# A nanobody against RecX

The starting design was a nanobody (VHH) set against a largely helical stretch of the bacterial regulatory protein RecX. All structures and effects described here were computed rather than measured. Residues are numbered sequentially along each chain, not by an antibody scheme.

Target sequence: MNDREYALRKARLMAEKGWGNFPIRLALMDLKIPEGLVDDALNRVSKEFGEEERITMLLEKRKGLEREKMIRFLTGRGFAFEKIFEILGGVDS

Starting design: QVQLVESGGGLVQAGGSLRLSCAASGSLVVYFGRGWYRQAPGKQRELVAAINFLDKIKYADSVKGRFTLSRDNAKNTVYLQMNSLKPEDTAVYYCNVGRKGNYWGQGTQVTVSS

Predicted complex (target, then binder):
Amino acid sequence: MNDREYALRKARLMAEKGWGNFPIRLALMDLKIPEGLVDDALNRVSKEFGEEERITMLLEKRKGLEREKMIRFLTGRGFAFEKIFEILGGVDS
Amino acid sequence: QVQLVESGGGLVQAGGSLRLSCAASGSLVVYFGRGWYRQAPGKQRELVAAINFLDKIKYADSVKGRFTLSRDNAKNTVYLQMNSLKPEDTAVYYCNVGRKGNYWGQGTQVTVSS
């Protein structure tokens, strides 16, 4: 398996588990995958299963958490607060 | 899937009051912001009042001081208390869940006669 296939497989697995793009990038960099291939893998995974879809999946899996705990859980998964706000927030403040 | 039911609309004379309700189904609704929008004939839908997922409330300038948005998380319901109604408040009022998009109610008509 070449680095391109490995990076894409790893990124897909992490996205399926509900990780944001930043932790995925860090994991691929820690595996010494070249920056260009990291970018390519993240771009492809983002088109296949975007952070909005991952956040929605996590809301369903963790329904029942208090709102503040849910927000902390999502930020702990590496989603930017601005993305969480965009998806959950209604009208921009 | 989220279902939204607006109620409380009707015909009222200028200066009167109405209270709109929007009940939502679904256990995830508590995590989302909620809002009220309105659309008069020939106009675009506009924001009236919204509460975001951090409980910050925003009102359109045209309704500040007259309308009050409130939220009951236990009932998954938001309310819009509309006081000092004017003919220009006449519109179909819609509630939503989350960012503007996929989850809208069917609307409730508010008609304010002079």
């Amino acid at each position: 398996m070449n680095d391109r296939e490995y990076a894409l497989r790893k990124a897909r697995l992490m996205a399926e588990k509900g990780w944001g793009n930043f932790p995925i990038r860090l994991a691929l960099m820690d595996l010494k995958i070249p920056e260009g291939l990291v970018d390519d893998a993240l771009n492809r995974v983002s088109k296949e299963f975007g952070e909005e879809e991952r956040i929605t999946m996590l809301l369903e899996k963790r329904k029942g958490l208090e709102r503040e705990k849910m927000i902390r859980f999502l930020t702990g998964r590496g989603f930017a607060f601005e993305k969480i706000f965009e998806i959950l927030g209604g009208v921009d403040s | 899937q989220v279902q939204l039911v607006e109620s409380g609309g009707g015909l009222v004379q200028a200066g009167g009051s109405l209270r709109l309700s929007c009940a939502a189904s679904g256990s995830l609704v508590v995590y989302f912001g909620r809002g009220w929008y309105r659309q008069a004939p020939g106009k675009q839908r506009e924001l009236v009042a919204a509460i975001n997922f951090l409980d910050k409330i925003k009102y359109a300038d045209s309704v500040k001081g007259r309308f009050t948005l409130s939220r009951d998380n236990a009932k998954n319901t938001v309310y819009l208390q509309m006081n000092s109604l004017k003919p220009e408040d006449t519109a179909v009022y819609y509630c939503n869940v989350g960012r503007k998009g996929n989850y809208w109610g069917q609307g409730t008509q508010v008609t304010v006669s002079s």

In CDR1, the binder's L28, Y31 and F32 lay around target L59, and G33 made a backbone hydrogen bond with target L88. In CDR2, F53 rested on target I71, F81, I84, F85 and L88, while D55 formed a salt bridge with target R67. CDR3 reached target E86 and D92 through R99, and framework L47 touched target V91. Each trial was compared with the incumbent, the best design up to that point.

## CDR1, from target L59 to L88

With G33Q, the target was predicted to find the binder a looser partner. The glycine had brought its backbone up against that of target L88, and the glutamine variant gave no reliable pose. A long side chain may not fit where the chains come so close.

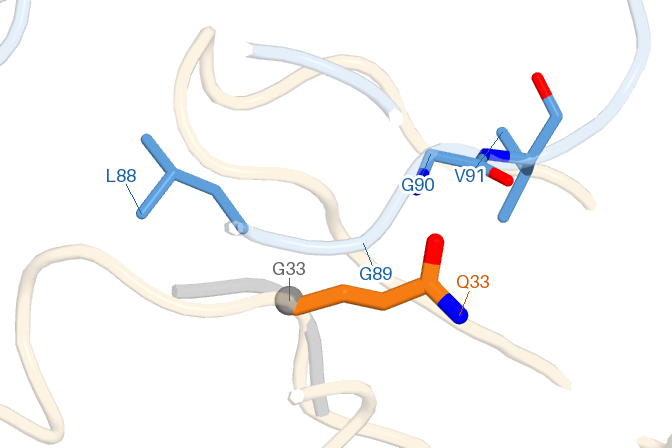
G33Q near target L88, G89, G90 and V91, with the old side chain in gray, the new one in orange and target residues in blue. The close-ups each come from a single predicted structure, whose polar contacts are dashed; a bond that most other predictions lack is treated as absent in the text.

Predicted affinity for the F32R variant went down. The phenylalanine had lain against target L59 and L88, whereas the arginine variant could not be placed with confidence. A charged group is probably a poor match for two leucines.

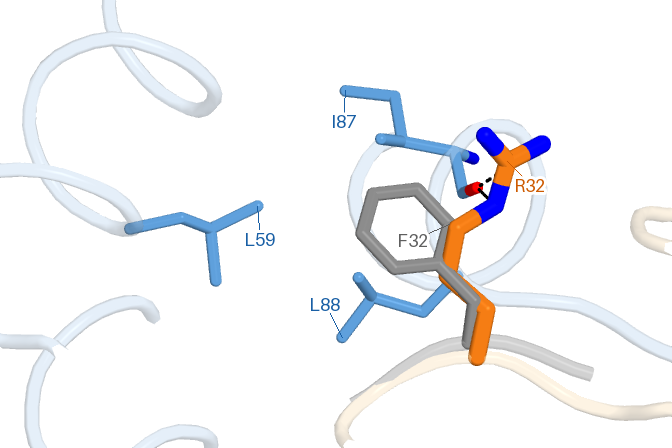
F32R with target L59, I87 and L88.

The computed outcome of Y31L was a large loss of binding. The tyrosine had packed against target L59, K63, L65, R67 and M70 and hydrogen-bonded to the backbone of G64 and L65. No dependable pose emerged with leucine, which is hydrophobic but lacks both the ring and the hydroxyl.

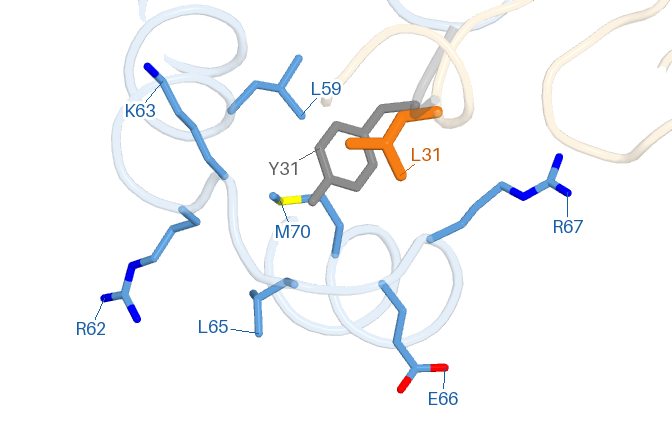
Y31L among target L59, K63, L65, R67 and M70.

V30Y was a predicted improvement on the incumbent and was carried forward. Valine had only grazed target R67, but tyrosine packed against it and made a backbone hydrogen bond to it. Aromatic rings often lie favorably along arginine side chains, which may explain the gain. Elsewhere, binder N73 gained a hydrogen bond to R67, binder N52 and K58 reached target G90 and V91 respectively, and binder F53 lost touch with target I84.

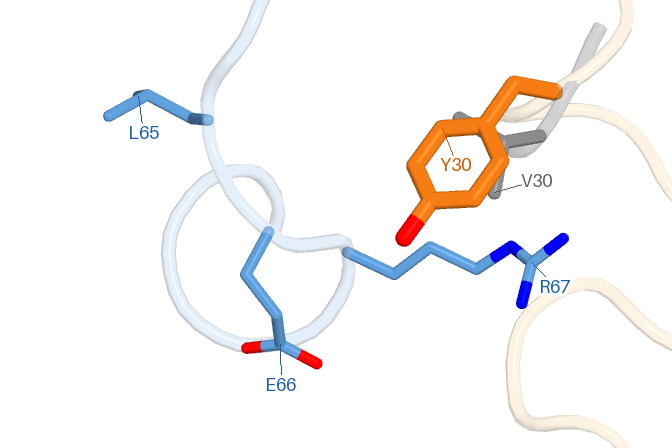
V30Y beside target L65, E66 and R67.

G33T seemed to hurt modelled binding. Threonine kept the backbone bond with target L88, added hydrogen bonds to the backbone of L88 and G89, and packed on G89, while binder N52 lost target G90. The added contacts did not account for the decline. Taken with G33Q, it suggested that this spot is best left without a side chain.

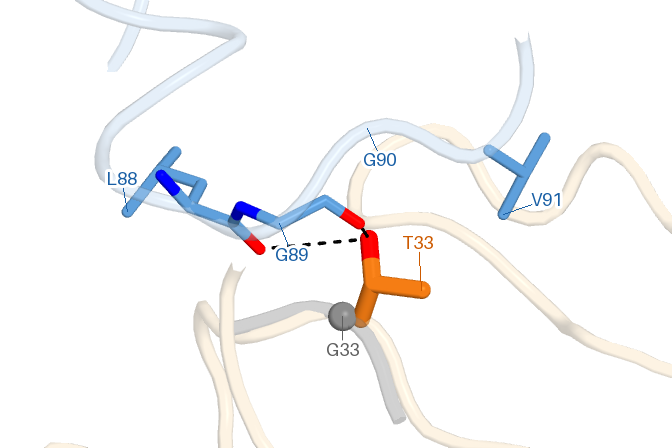
G33T next to target L88, G89, G90 and V91.

With F32L, the complex was expected to form about as readily, so phenylalanine stayed. Leucine held on to target L88 but not L59. Binder S27 gained a hydrogen bond to target E60, and binder N52 lost target G90. Since leucine was tolerated and arginine was not, hydrophobic character appeared to matter more here than the ring.

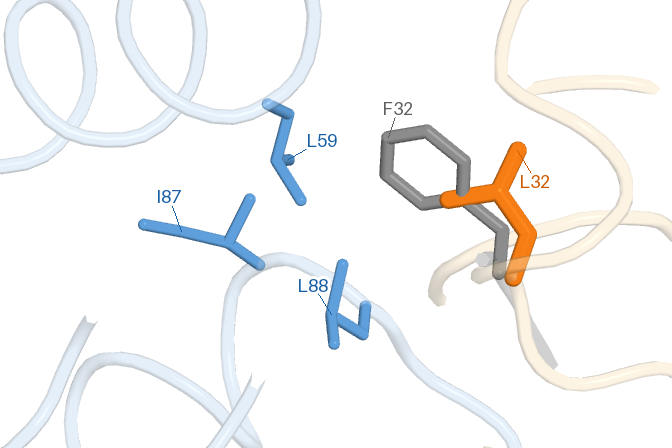
F32L with target L59, I87 and L88.

With S27Y and L28K together, the target was predicted to find the binder a far looser partner. S27 had only brushed target E60 and K63, and L28 had packed on those two and L59. The double mutant had no reliable pose. Crowding by the tyrosine or a new charge beside target L59 and K63 could be responsible, but the mutations were not tested separately.

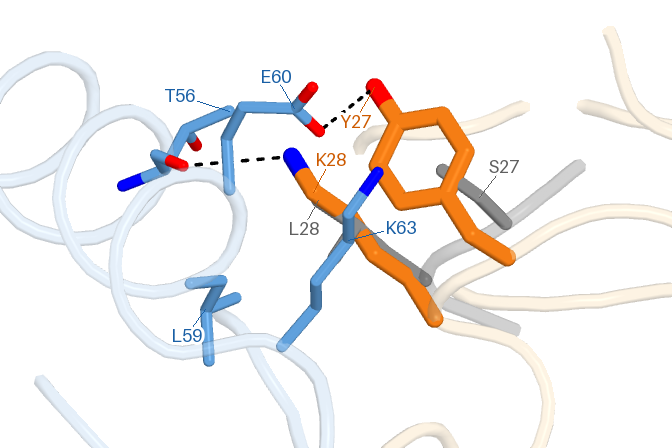
S27Y and L28K near target T56, L59, E60 and K63.

## The CDR3 and CDR2 contacts

Predicted affinity for the R99A variant stayed about the same, and the arginine was retained. In the incumbent it formed a salt bridge with target E52, whereas alanine touched target G89. The bridge apparently contributed little, as is common for charge pairs exposed to water.

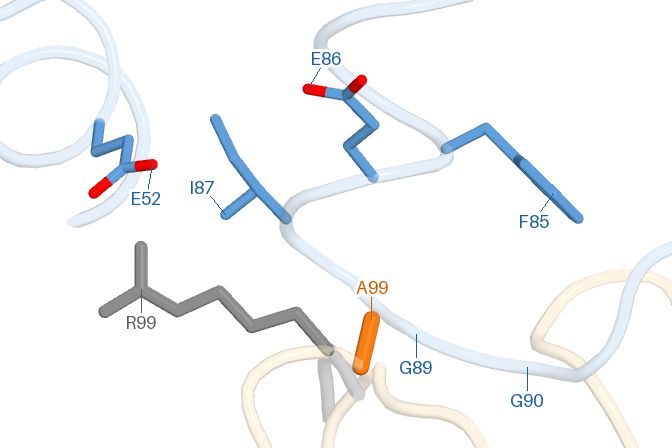
R99A with target E52, E86, I87 and G89.

The computed outcome of D55E was no real change in binding, and aspartate remained. Both acids formed a salt bridge with target R67, so the extra methylene seemed easy to accommodate.

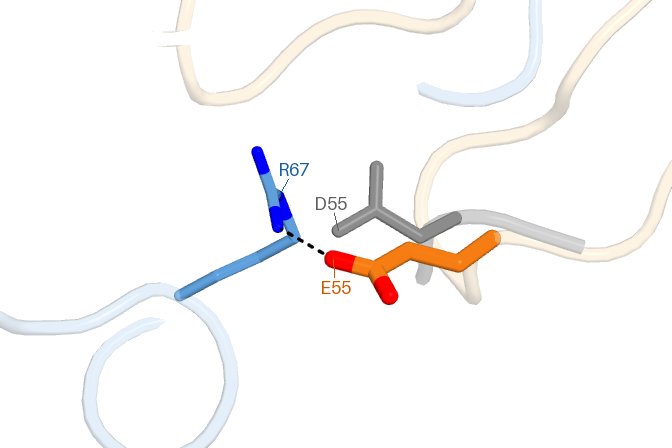
D55E opposite target R67.

F53P was modelled as an improvement and became the incumbent. Phenylalanine had contacted target I71, F81, F85 and L88, and proline kept only the last two. However, binder L54 now packed on target E68 and F85, and binder A50 on target G90, while the salt bridge from binder D55 to target R67 disappeared. The compact, rigid proline may have reshaped CDR2 so that its neighbors sat better.

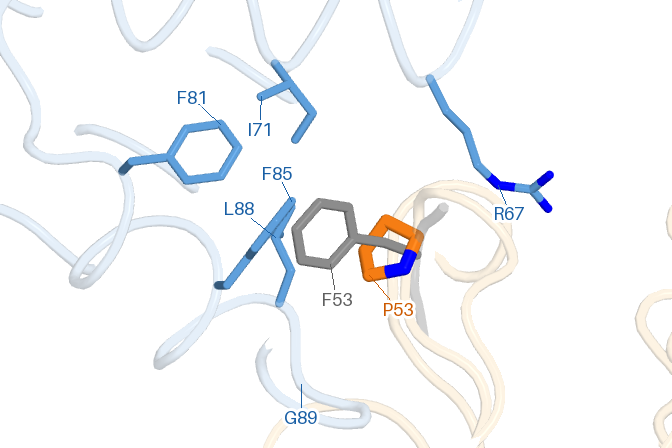
F53P with target R67, I71, F81, F85 and L88.

## CDR1 beside target R67

Y31W appeared to hurt predicted binding. Tryptophan still packed on target L59, L65, R67 and M70, but it lost K63 and traded tyrosine's hydrogen bonds to the G64 and L65 backbone for one to the L59 backbone. Binder L28 also lost target K63. The larger ring seemed to preserve much of the packing without matching tyrosine's hydrogen-bond geometry.

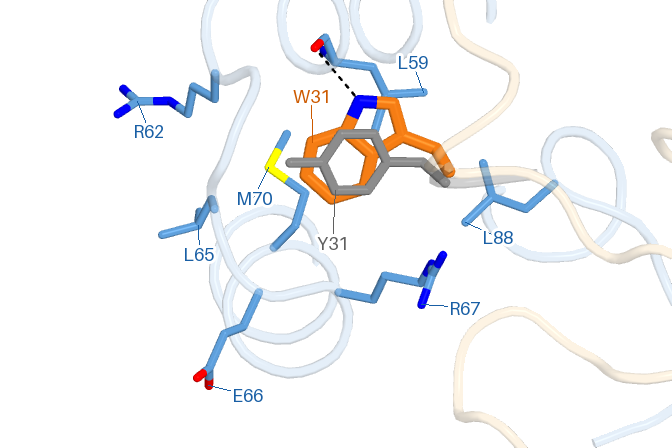
Y31W among target L59, R62, L65, R67 and M70.

With Y31S, the complex was expected to form far less readily. Tyrosine's broad contact with the target, from L59 to M70, gave way to an uncertain pose. Serine has a hydroxyl but little reach or packing surface. Together, the three substitutions suggested that this site wants both a ring and a well-placed hydroxyl.

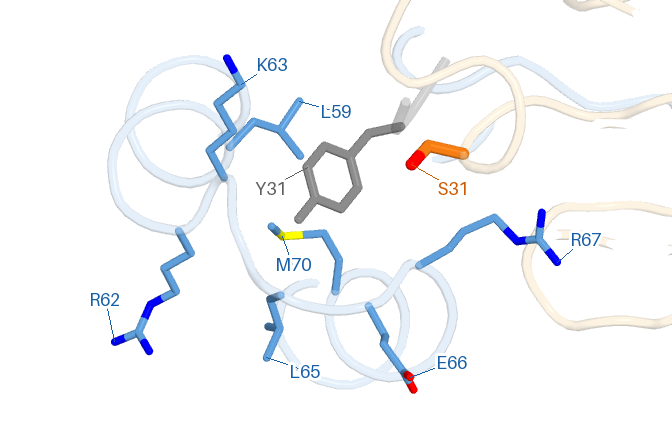
Y31S among target L59, K63, L65, R67 and M70.

With Y30A, the target was predicted to find the binder a looser partner. The backbone hydrogen bond to target R67 survived, but the packing against it was gone. Binder D55 regained its salt bridge to R67, which apparently did not make up for the missing ring.

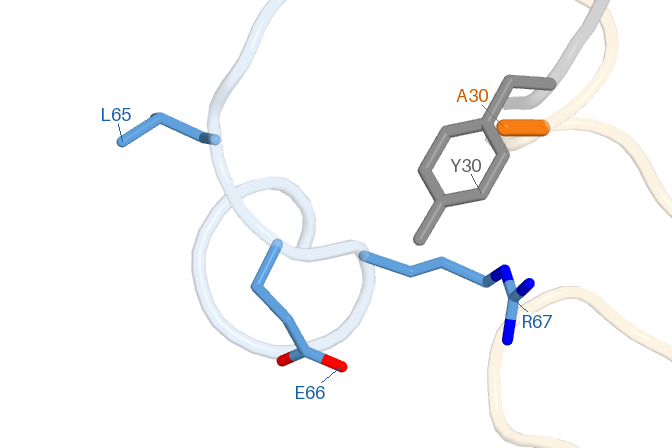
Y30A beside target L65, E66 and R67.

Predicted affinity for the Y30W variant went down. Like tyrosine, tryptophan packed on target R67 and kept the backbone hydrogen bond, so the contacts did not explain the difference. Tyrosine's size or shape may simply suit the site better.

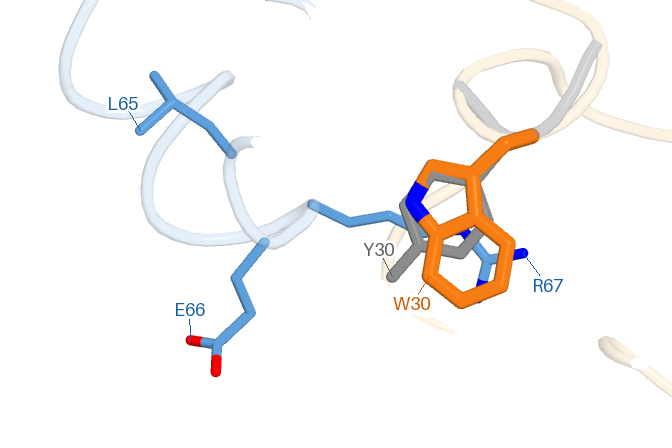
Y30W beside target L65, E66 and R67.

## Across the three loops

The computed outcome of R99M was essentially unchanged binding, and arginine again stayed. The salt bridge to target E52 was replaced by a glancing contact with target I87, and binder A50 lost target G90. As with alanine, removing the charge seemed to cost little.

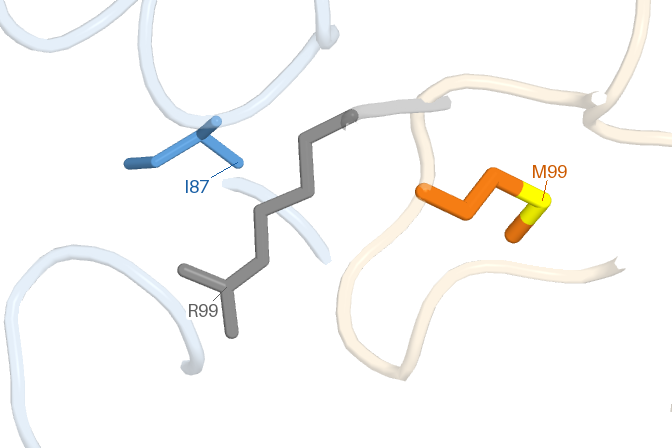
R99M near target I87, with the old binder laid onto the new pose.

R34Y with N102R was a predicted improvement on the incumbent, and both mutations were kept. Position 34 went from no stable target contact to a light touch on G90, while position 102 gave up its faint contact with target E52. Binder R99 gained a backbone-to-backbone hydrogen bond with target I87. The benefit may have been indirect, through the seating of CDR3, and could not be assigned to either mutation alone.

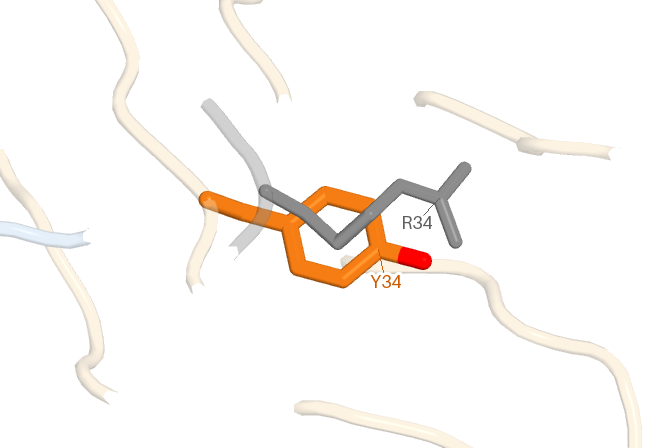
R34Y, with no target residue close enough to be drawn.

P53E seemed to hurt modelled binding severely. Proline had packed on target L88 in the incumbent. Glutamate touched both F85 and L88, but binder L54 lost target E68. Placing a carboxylate against hydrophobic residues is probably costly, and the loop also lost proline's rigidity.

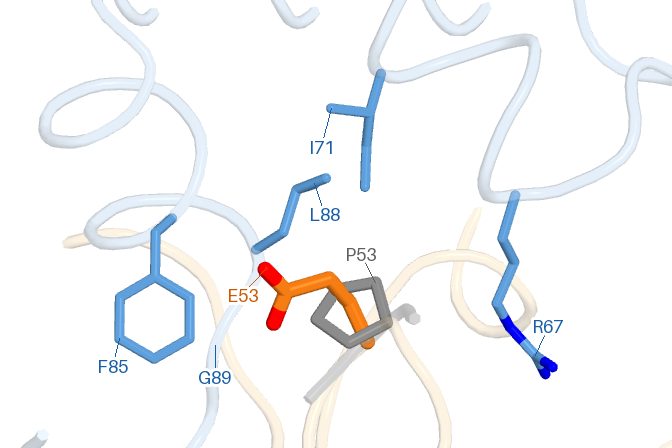
P53E with target R67, I71, F85 and L88.

With L28I, the complex was expected to form more readily, and the mutation was adopted. Isoleucine kept leucine's packing on target L59 and E60 but no longer packed on K63. Its branched shape may fit the helix surface better, though the contacts alone did not show why.

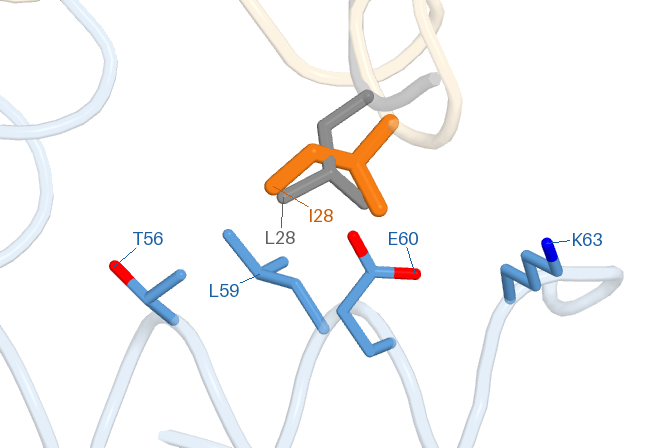
L28I against target T56, L59, E60 and K63.

## What RecX wants from a binder

The best design overall carried L28I, V30Y, R34Y, F53P and N102R. It had a confidently modelled interface and was predicted to bind far better than the starting design.

Final design: QVQLVESGGGLVQAGGSLRLSCAASGSIVYYFGYGWYRQAPGKQRELVAAINPLDKIKYADSVKGRFTLSRDNAKNTVYLQMNSLKPEDTAVYYCNVGRKGRYWGQGTQVTVSS

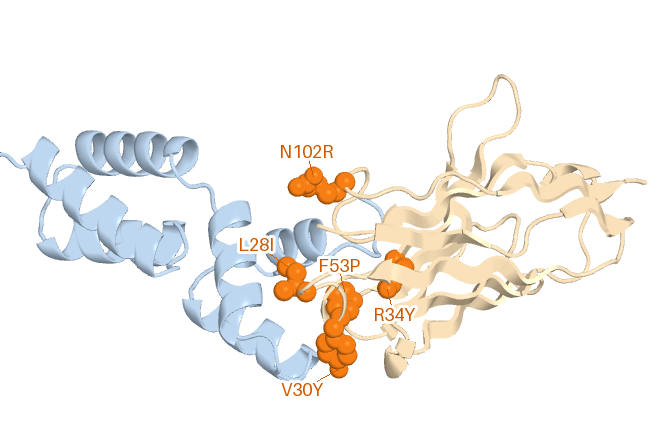
The whole final complex, with the target in pale blue, the binder in pale orange and side chains that differ from the start as orange spheres.

The predictions favored an interface centered on CDR1. Binder position 31 needed tyrosine, packed among target L59, K63, L65, R67 and M70 and hydrogen-bonded to the G64 and L65 backbone. Tyrosine was also the best residue tried at position 30, against target R67. Isoleucine suited position 28 on target L59 and E60, while position 32 accepted phenylalanine or leucine on target L88, with glycine at 33 pairing with that residue's backbone.

In CDR2, the predictions preferred proline at 53 on target F85 and L88, with binder L54 packing alongside. Y34 and R102 were supported only as a pair. Salt bridges appeared secondary, since position 55 took either acid and later lost its bridge in an improved design, and position 99 tolerated uncharged residues.

The changes to avoid, by these predictions, were charges facing the hydrophobic surface from positions 32 or 53, side chains at 33, replacement of either CDR1 tyrosine at 30 or 31, and the combination of S27Y with L28K.